The target was the bacterial UPF0102 protein A3F90_02670.

Target sequence: MQTQKQVVGREGEEIAEDYLKKKGFRMVERNYRCRGGEVDLIALDRRVIVFVEVKARNDASFGSPLESVHRRKQQRMTRAALIFLSEHKLHHREARFDVVGISFTAGAPVVEHIQNAFEVAW

Starting minibinder sequence: EEEEEEDPNSPKFQRRMAKLFKKLKKKLKKALEKEAKESPYSLEEVEKSNPLFQMLKKAVEQYEAKLAAQ

Co-folded model of the target and the binder:
Amino acid sequence: MQTQKQVVGREGEEIAEDYLKKKGFRMVERNYRCRGGEVDLIALDRRVIVFVEVKARNDASFGSPLESVHRRKQQRMTRAALIFLSEHKLHHREARFDVVGISFTAGAPVVEHIQNAFEVAW
Amino acid sequence: EEEEEEDPNSPKFQRRMAKLFKKLKKKLKKALEKEAKESPYSLEEVEKSNPLFQMLKKAVEQYEAKLAAQ
């Protein structure tokens, strides 16, 4: 269908980034990938490094983005965070994992930001 | 070069992750040793209060435990 996942995915990441910038976050990295790990957005909230999962959906079940950062995905984000913090010498910074959920309905996109959405996963 | 989508539960993947995190932990420990010399705190106290060091320590322990269980 013309509401293709790739269009939703790219638009969702742009919306999440704009949302975070308006909240005062400074964007650090996009689509960070490493061996065994990945993170959609990496941002700075004051002194805290924030690893962000962006979840975009075309339906009205907005609560679903909160429900399931699956454990395997949490593990991949955790690995990426450890590698990123180590390689960029950011060991003095606090870090956290957030989720930004975006629901594309018939109107304007609805954004929900959950801070500290999950703890480190192994 | 190996597949990026390798099974995270395979022993080969777990060995590579254990090696990587051991290397990162060793590098960080060196940095923390320098910090401890410039502070009133012992190396142990500096390590305990460092979130990344504790995360790396736990990661190494978890991957090694998985390997030992195989």
């Amino acid at each position: 269908m013309q509401t293709q996942k790739q269009v939703v995915g790219r638009e969702g990441e742009e919306i999440a980034e704009d949302y975070l910038k308006k909240k005062g976050f400074r964007m650090v990295e996009r689509n960070y990938r490493c061996r065994g790990g990945e993170v959609d957005l990496i941002a700075l909230d004051r002194r805290v490094i924030v690893f962000v999962e962006v979840k975009a959906r075309n339906d009205a079940s907005f609560g679903s983005p909160l429900e399931s950062v699956h454990r395997r995905k949490q593990q991949r984000m955790t690995r990426a965070a450890l590698i990123f913090l180590s390689e960029h010498k950011l060991h003095h910074r606090e870090a956290r994992f957030d989720v930004v959920g975006i629901s594309f309905t018939a109107g304007a996109p609805v954004v929900e930001h959950i801070q500290n959405a999950f703890e480190v996963a192994w | 070069e190996e597949e990026e989508e390798e099974d995270p539960n395979s022993p080969k993947f777990q060995r590579r992750m254990a090696k990587l995190f051991k290397k990162l932990k060793k590098k960080l420990k060196k940095a923390l040793e320098k910090e401890a010399k410039e502070s009133p705190y012992s190396l142990e106290e500096v390590e305990k209060s460092n979130p990344l060091f504790q995360m790396l320590k736990k990661a190494v322990e978890q991957y090694e435990a998985k390997l030992a269980a195989q």

All structures and binding outcomes described here were computed predictions rather than measurements.

The first variant, F21I/M55Y, changed two binder helices. F21 in helix 1 had rested against target R79 and L82, and M55 in helix 3 against target L82 and V120. The outcome was a loss of predicted binding relative to the starting design, which remained the reference, meaning the best design so far. The variant could not be placed reliably on the target. Reshaping the hydrophobic cover over target L82 may have spoiled the fit, but neither mutation could be singled out.

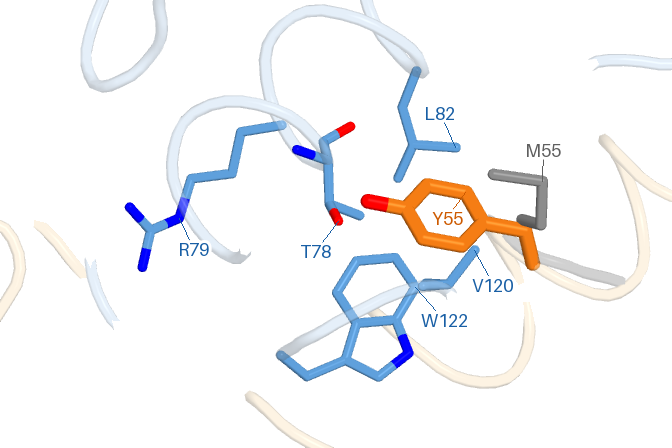
M55Y laid onto the starting pose near target R79, L82, V120 and W122, with the old side chain gray, the new one orange and target residues blue. These views use one predicted model apiece and draw its polar contacts as dashes; the description keeps to bonds found in a majority of the models.

L20E/L24Y replaced two helix 1 leucines that had touched target I83 and S86, respectively. This variant showed far better predicted binding and became the reference. E20 only grazed target R35 and I83, whereas Y24 lay across target I83, S86 and E87 and hydrogen-bonded to E87. Broader coverage of the target helix by an aromatic ring was a plausible reason, although the mutations were not tested separately.

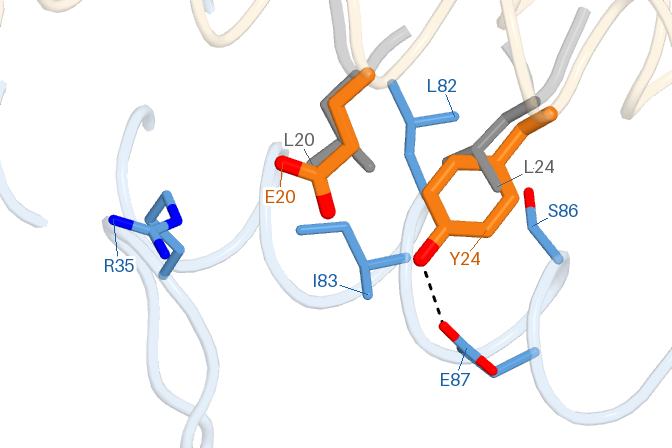
L24Y and L20E beside target R35, I83, S86 and E87.

Next came R16Y/A31M/K66L. Binder R16 had lain against the similarly charged target R35, while A31 and K66 had brushed target H91 and W122, respectively. The combination helped predicted binding and was carried forward. Y16 kept the contact with target R35, M31 reached target K89 and H91, and L66 made no lasting contact. Binder E6 also gained a salt bridge to target R35. Relief of charge repulsion and the longer reach of methionine could both have contributed.

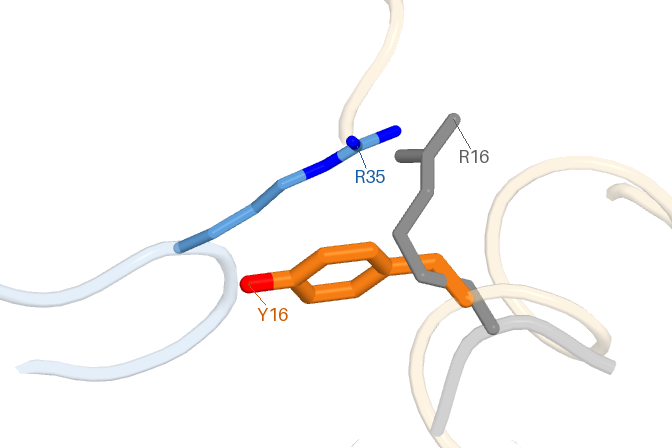
R16Y beside target R35.

In Y16F/L32E/L52Q, the replaced Y16 had contacted target R35, L32 had skimmed target H91, and L52 in helix 3 had sat against target L85 and H91. The outcome was a large predicted loss of binding, and the reference was kept. No dependable arrangement of the complex emerged. Exchanging two leucines for polar residues may have disrupted hydrophobic packing at the interface or within the binder, though an effect of Y16F could not be excluded.

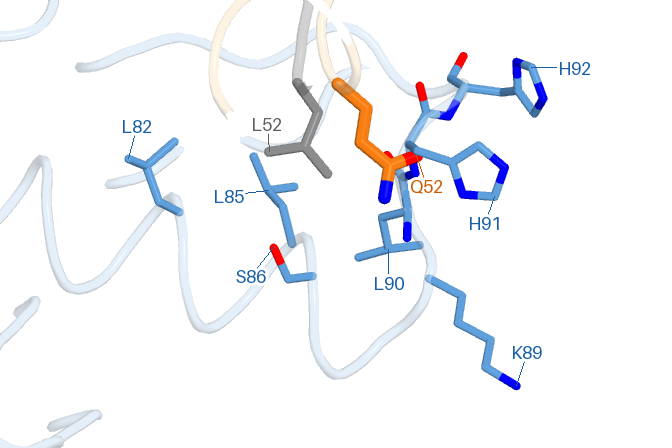
L52Q laid onto the reference pose near target L82, L85, S86 and H91.

M55L altered only the binder methionine that touched target L82. The variant showed much poorer predicted binding and was not retained. Its position on the target was uncertain, so no new contacts could be assigned. Because leucine is also hydrophobic, the result suggested that this site depended on the flexible, unbranched shape of methionine.

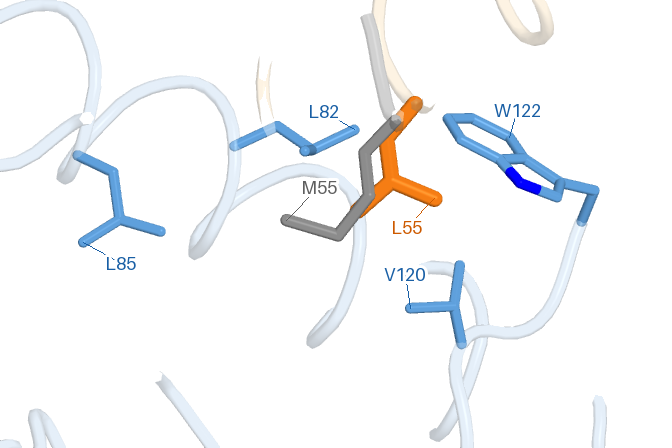
M55L near target L82, L85, V120 and W122.

The following mutation, A59Y, enlarged a helix 3 alanine that lay against target W122. It severely hurt predicted binding and was dropped. The variant had no well-defined binding mode. The alanine methyl group probably allowed the target tryptophan to approach the helix closely, leaving too little room for a bulky side chain.

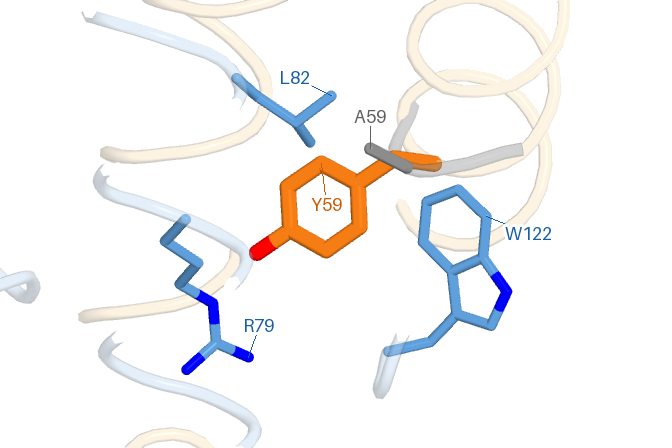
A59Y near target R79, L82 and W122.

L56T/K58F also changed helix 3, where L56 had lightly touched target L82 and S86 and K58 had leaned on target W122. The result was a large loss of predicted binding, leaving the reference unchanged. The modelled complex was too uncertain for contacts to explain this. Threonine is more polar than leucine and less suited to a helix, so it may have unsettled the binder, but K58F could also have been responsible.

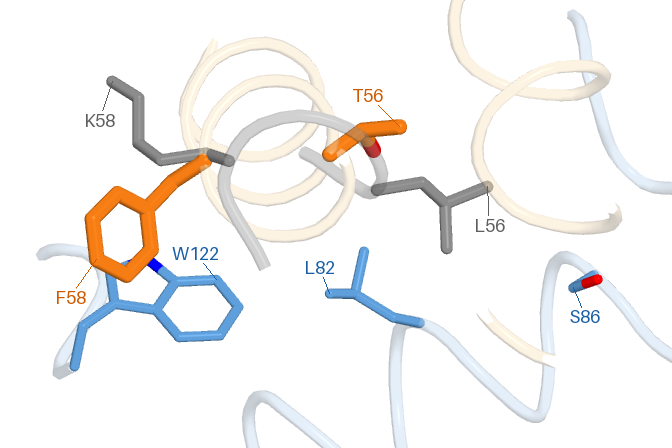
K58F and L56T near target L82, S86 and W122.

Y24T/A59M removed the tyrosine spanning target I83, S86 and E87 and lengthened the alanine beside target W122. This variant showed far poorer predicted binding and was set aside. T24 made only marginal contact with target L82, I83 and S86, and the hydrogen bond to target E87 disappeared. M59 touched target L82 and W122, while binder Y63 lost its hydrogen bond to target R79. Loss of the ring at 24, crowding at 59, or both were likely causes.

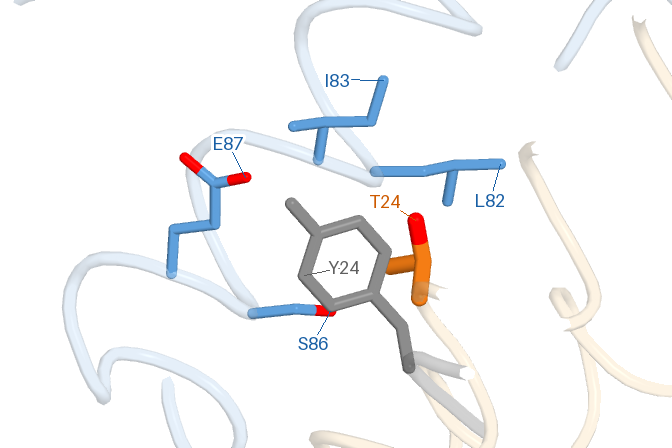
Y24T beside target L82, I83, S86 and E87.

The next case was Q62H, at a helix 3 glutamine that contacted target W122. It helped predicted binding, and the variant became the reference. H62 still contacted target W122, while binder K58 no longer did and binder M17 gained a contact with target G36. A flat ring may have fitted the tryptophan indole better than the flexible glutamine had.

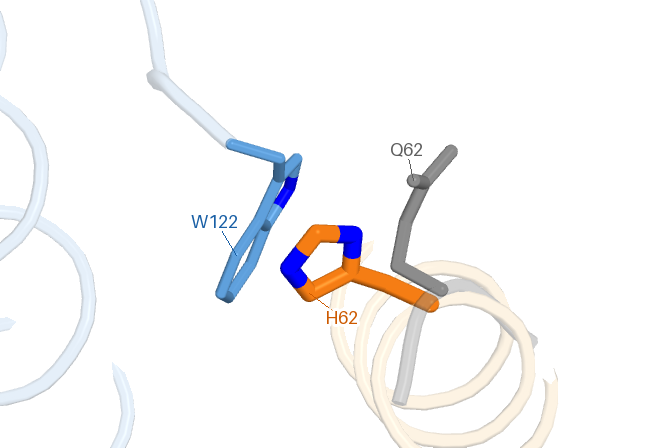
Q62H beside target W122.

H62F then exchanged that histidine, resting on target W122, for a nonpolar ring. The outcome was no real change in predicted binding, so H62 was kept. F62 lay against the same tryptophan, suggesting that the ring surface mattered more than the histidine nitrogens.

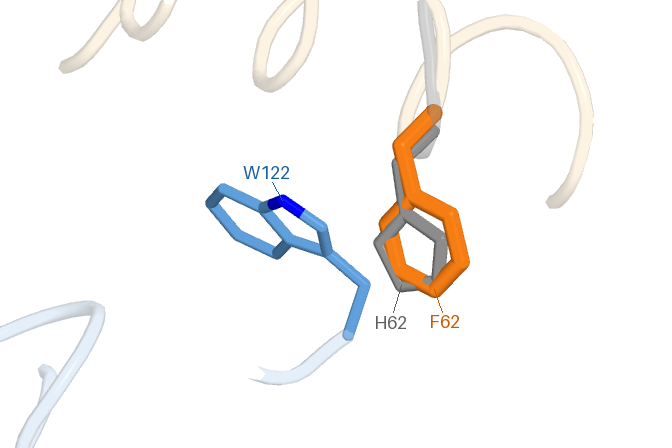
H62F beside target W122.

E5D/Y16G shortened a binder loop glutamate that had formed a salt bridge with target R76 and removed the ring lying on target R35. The variant showed essentially unchanged predicted binding and did not replace the reference. D5 and G16 scarcely reached those partners, but binder M17 picked up target R35 and binder L52 picked up target L82. Either the lost contacts had contributed little or the new ones compensated.

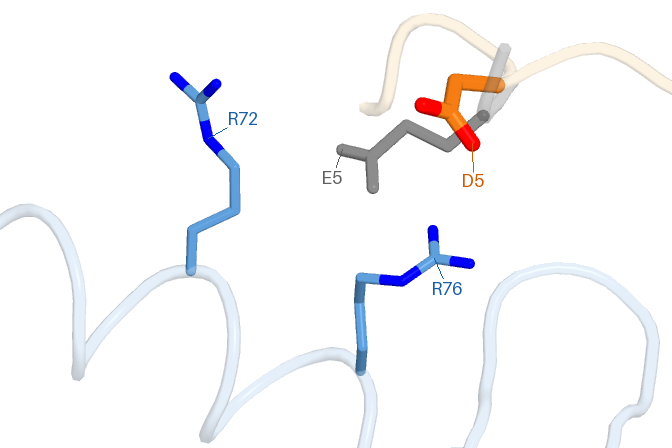
E5D near target R72 and R76.

Y16G/Y24H/S42T followed. Binder Y16 had touched target R35, Y24 had covered target I83, S86 and E87, and the loop residue S42 had no consistent target partner. The combination made little difference to predicted binding and was not adopted. G16 only brushed target R35, and T42 made no stable contact. H24 covered the same patch as tyrosine, with a hydrogen bond to target S86 in place of E87. A smaller ring therefore appeared adequate at 24, and the side chain at 16 again seemed dispensable.

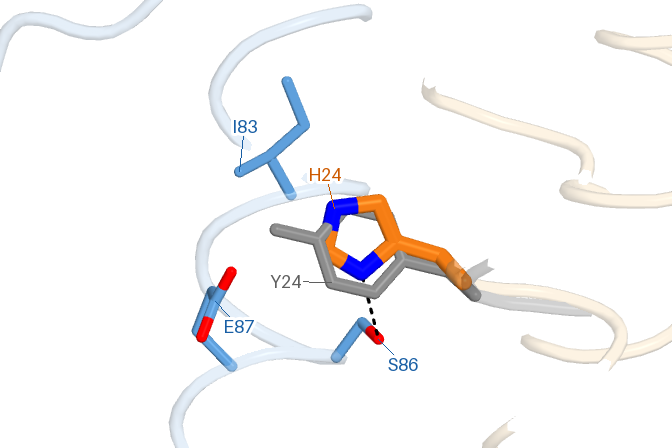
Y24H beside target I83, S86 and E87.

Y24W put a larger ring in place of the tyrosine that touched target I83 and S86 and hydrogen-bonded to target E87. The result was no appreciable change in predicted binding, and the reference stood. W24 lay on target S86 and E87 without a hydrogen bond. That bond was apparently not essential when an aromatic surface remained against the target helix.

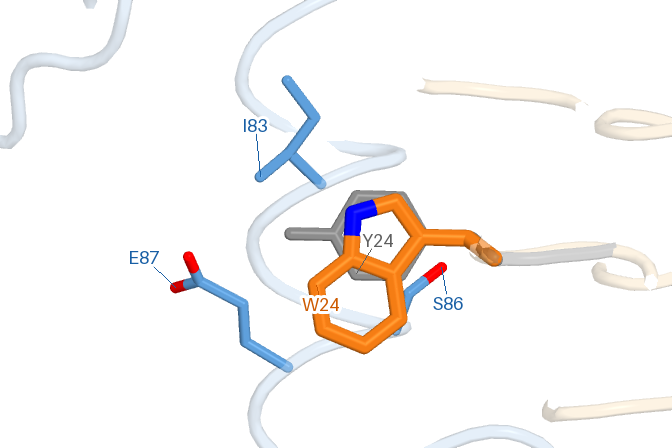
Y24W beside target I83, S86 and E87.

A18L/Y24H/S49A changed the same tyrosine over target I83, S86 and E87, along with A18 in helix 1 and S49 in helix 2, which lacked persistent target contacts. The variant showed about the same predicted binding and was not carried forward. L18 and A49 did not engage the target either, and H24 contacted only target S86. Binder Y63 also lost its hydrogen bond to target R79. The contacts did not explain why this sparser interface fared as well.

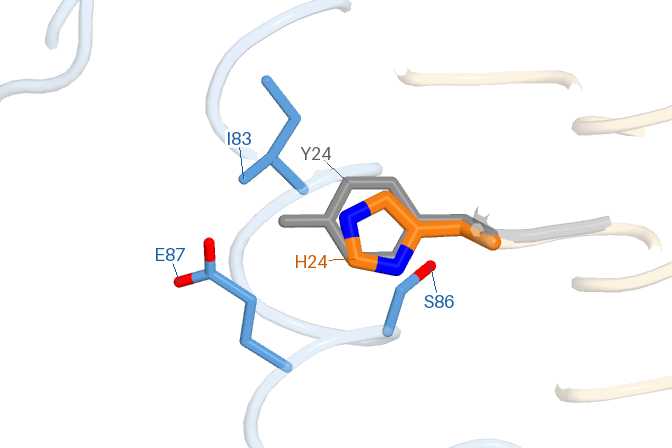
Y24H with target I83, S86 and E87.

The next pair, M31D/L52N, introduced short polar side chains where M31 had contacted target K89 and H91 and L52 had contacted target L85 and H91. It hurt predicted binding and was discarded. D31 hardly reached target H91, while N52 touched and hydrogen-bonded to it but lost target L85. Binder E35 lost its hydrogen bond to target H91 and its packing against target H92. The new hydrogen bond probably could not make up for the reduced nonpolar contact around this target loop.

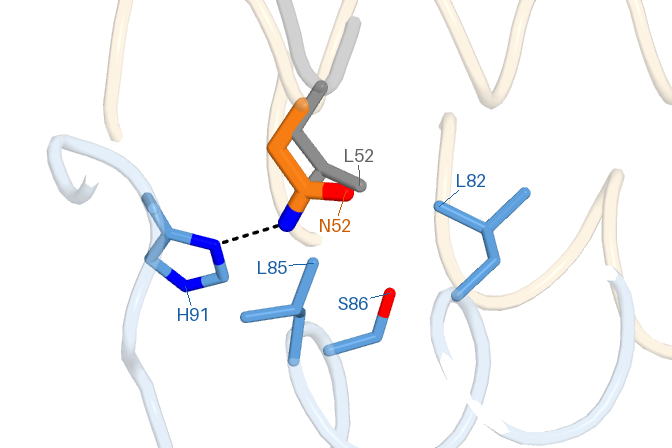
L52N near target L82, L85, S86 and H91.

M55L/H62W/Y63E altered helix 3, where M55 had touched target L82, H62 had touched target W122, and Y63 had hydrogen-bonded to target R79. The outcome was a large predicted loss of binding, so the reference was retained. Yet L55 contacted target L82, V120 and W122, W62 contacted target Q75, R79 and W122, and E63 formed a salt bridge with target R79. These contacts did not account for the loss. M55L had been damaging alone and was a likely contributor, with the effects of the other mutations unresolved.

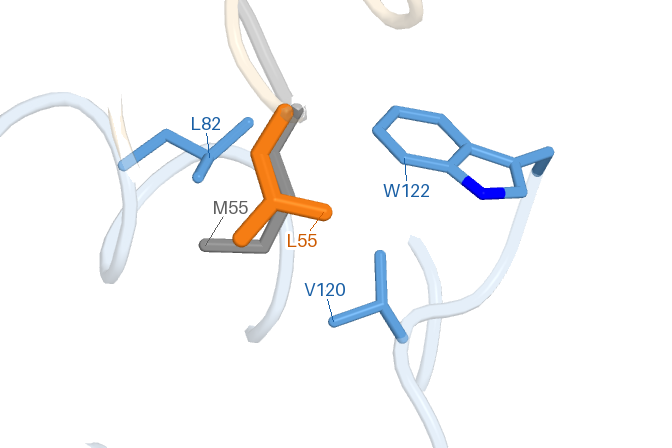
M55L near target L82, V120 and W122.

F13E/Y24R/M31H made helix 1 more polar. F13 had rested on target G36 and R79, Y24 on target I83, S86 and E87, and M31 on target K89 and H91. The variant showed much poorer predicted binding and was not kept. E13 formed a salt bridge with target R35, R24 formed one with target E87 while still contacting I83 and S86, and H31 retained only target H91. Binder E5 and E6 lost their salt bridges to target R76 and R35. The new charge pairs apparently did not repay the lost packing and loop interactions, although no mutation was isolated.

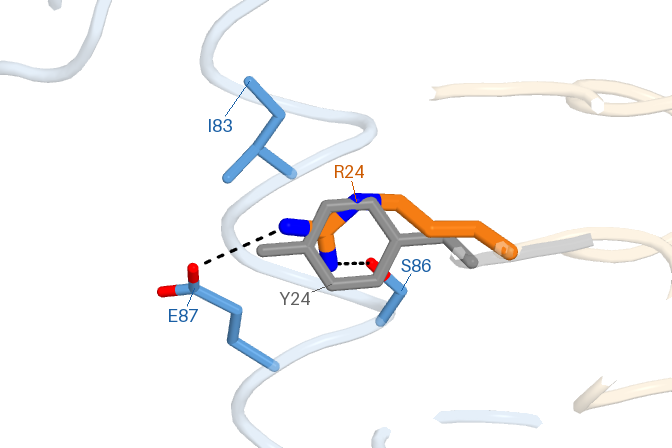
Y24R beside target I83, S86 and E87.

M17G removed a helix 1 side chain that had lain against target G36 and R79. It greatly hurt predicted binding and was not adopted. G17 only skimmed target R79, and binder Y63 lost its hydrogen bond to that arginine. Small shifts elsewhere brought binder P8 against target Q75, and L52 and L56 against target L82. Glycine probably left a gap at the interface and may also have loosened the helix.

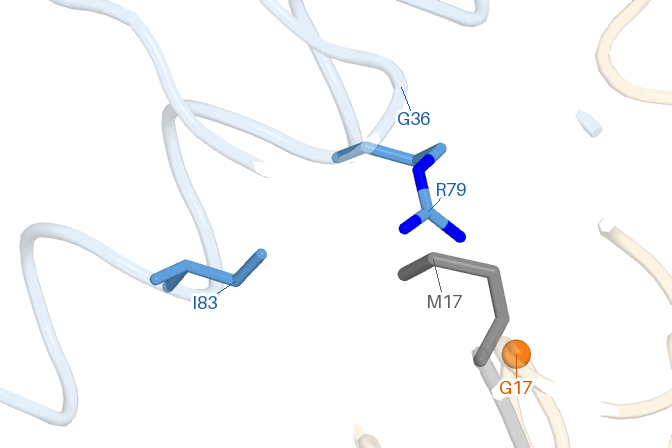
M17G near target G36, R79 and I83.

The best design overall was the Q62H variant, which carried R16Y/L20E/L24Y/A31M/Q62H/K66L relative to the start. It was predicted to bind far better than the starting design, and its interface was modelled with confidence.

Final sequence: EEEEEEDPNSPKFQRYMAKEFKKYKKKLKKMLEKEAKESPYSLEEVEKSNPLFQMLKKAVEHYEALLAAQ

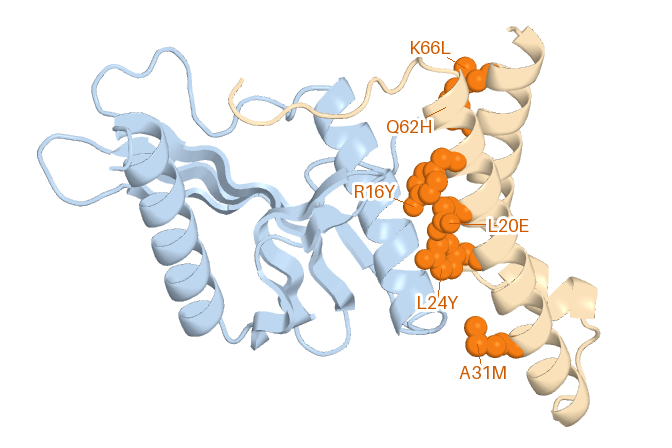
The final complex, with the target pale blue, the binder pale orange and side chains that differ from the start as orange spheres.

Overall, the predictions favored closely fitted hydrophobic and aromatic side chains on binder helices 1 and 3. Single mutations gave the clearest support for M17 against target G36 and R79, M55 against target L82, and a small residue at 59 beside target W122, with histidine or phenylalanine at 62 on the same tryptophan. Binder position 24 suited a ring over target S86, whether tyrosine, tryptophan or histidine. Combined mutations suggested, less directly, keeping F13 and F21 against target R79 and nonpolar M31 and L52 around target H91.

The favored design also paired binder E3, E5 and E6 with target R33, R76 and R35, respectively, and had an uncharged residue at 16, although shortening E5 and removing the Y16 ring were tolerated. The predictions disfavored glycine at 17, leucine at 55, bulk at 59 and combinations that made the main hydrophobic contacts polar, even when these added a hydrogen bond or salt bridge.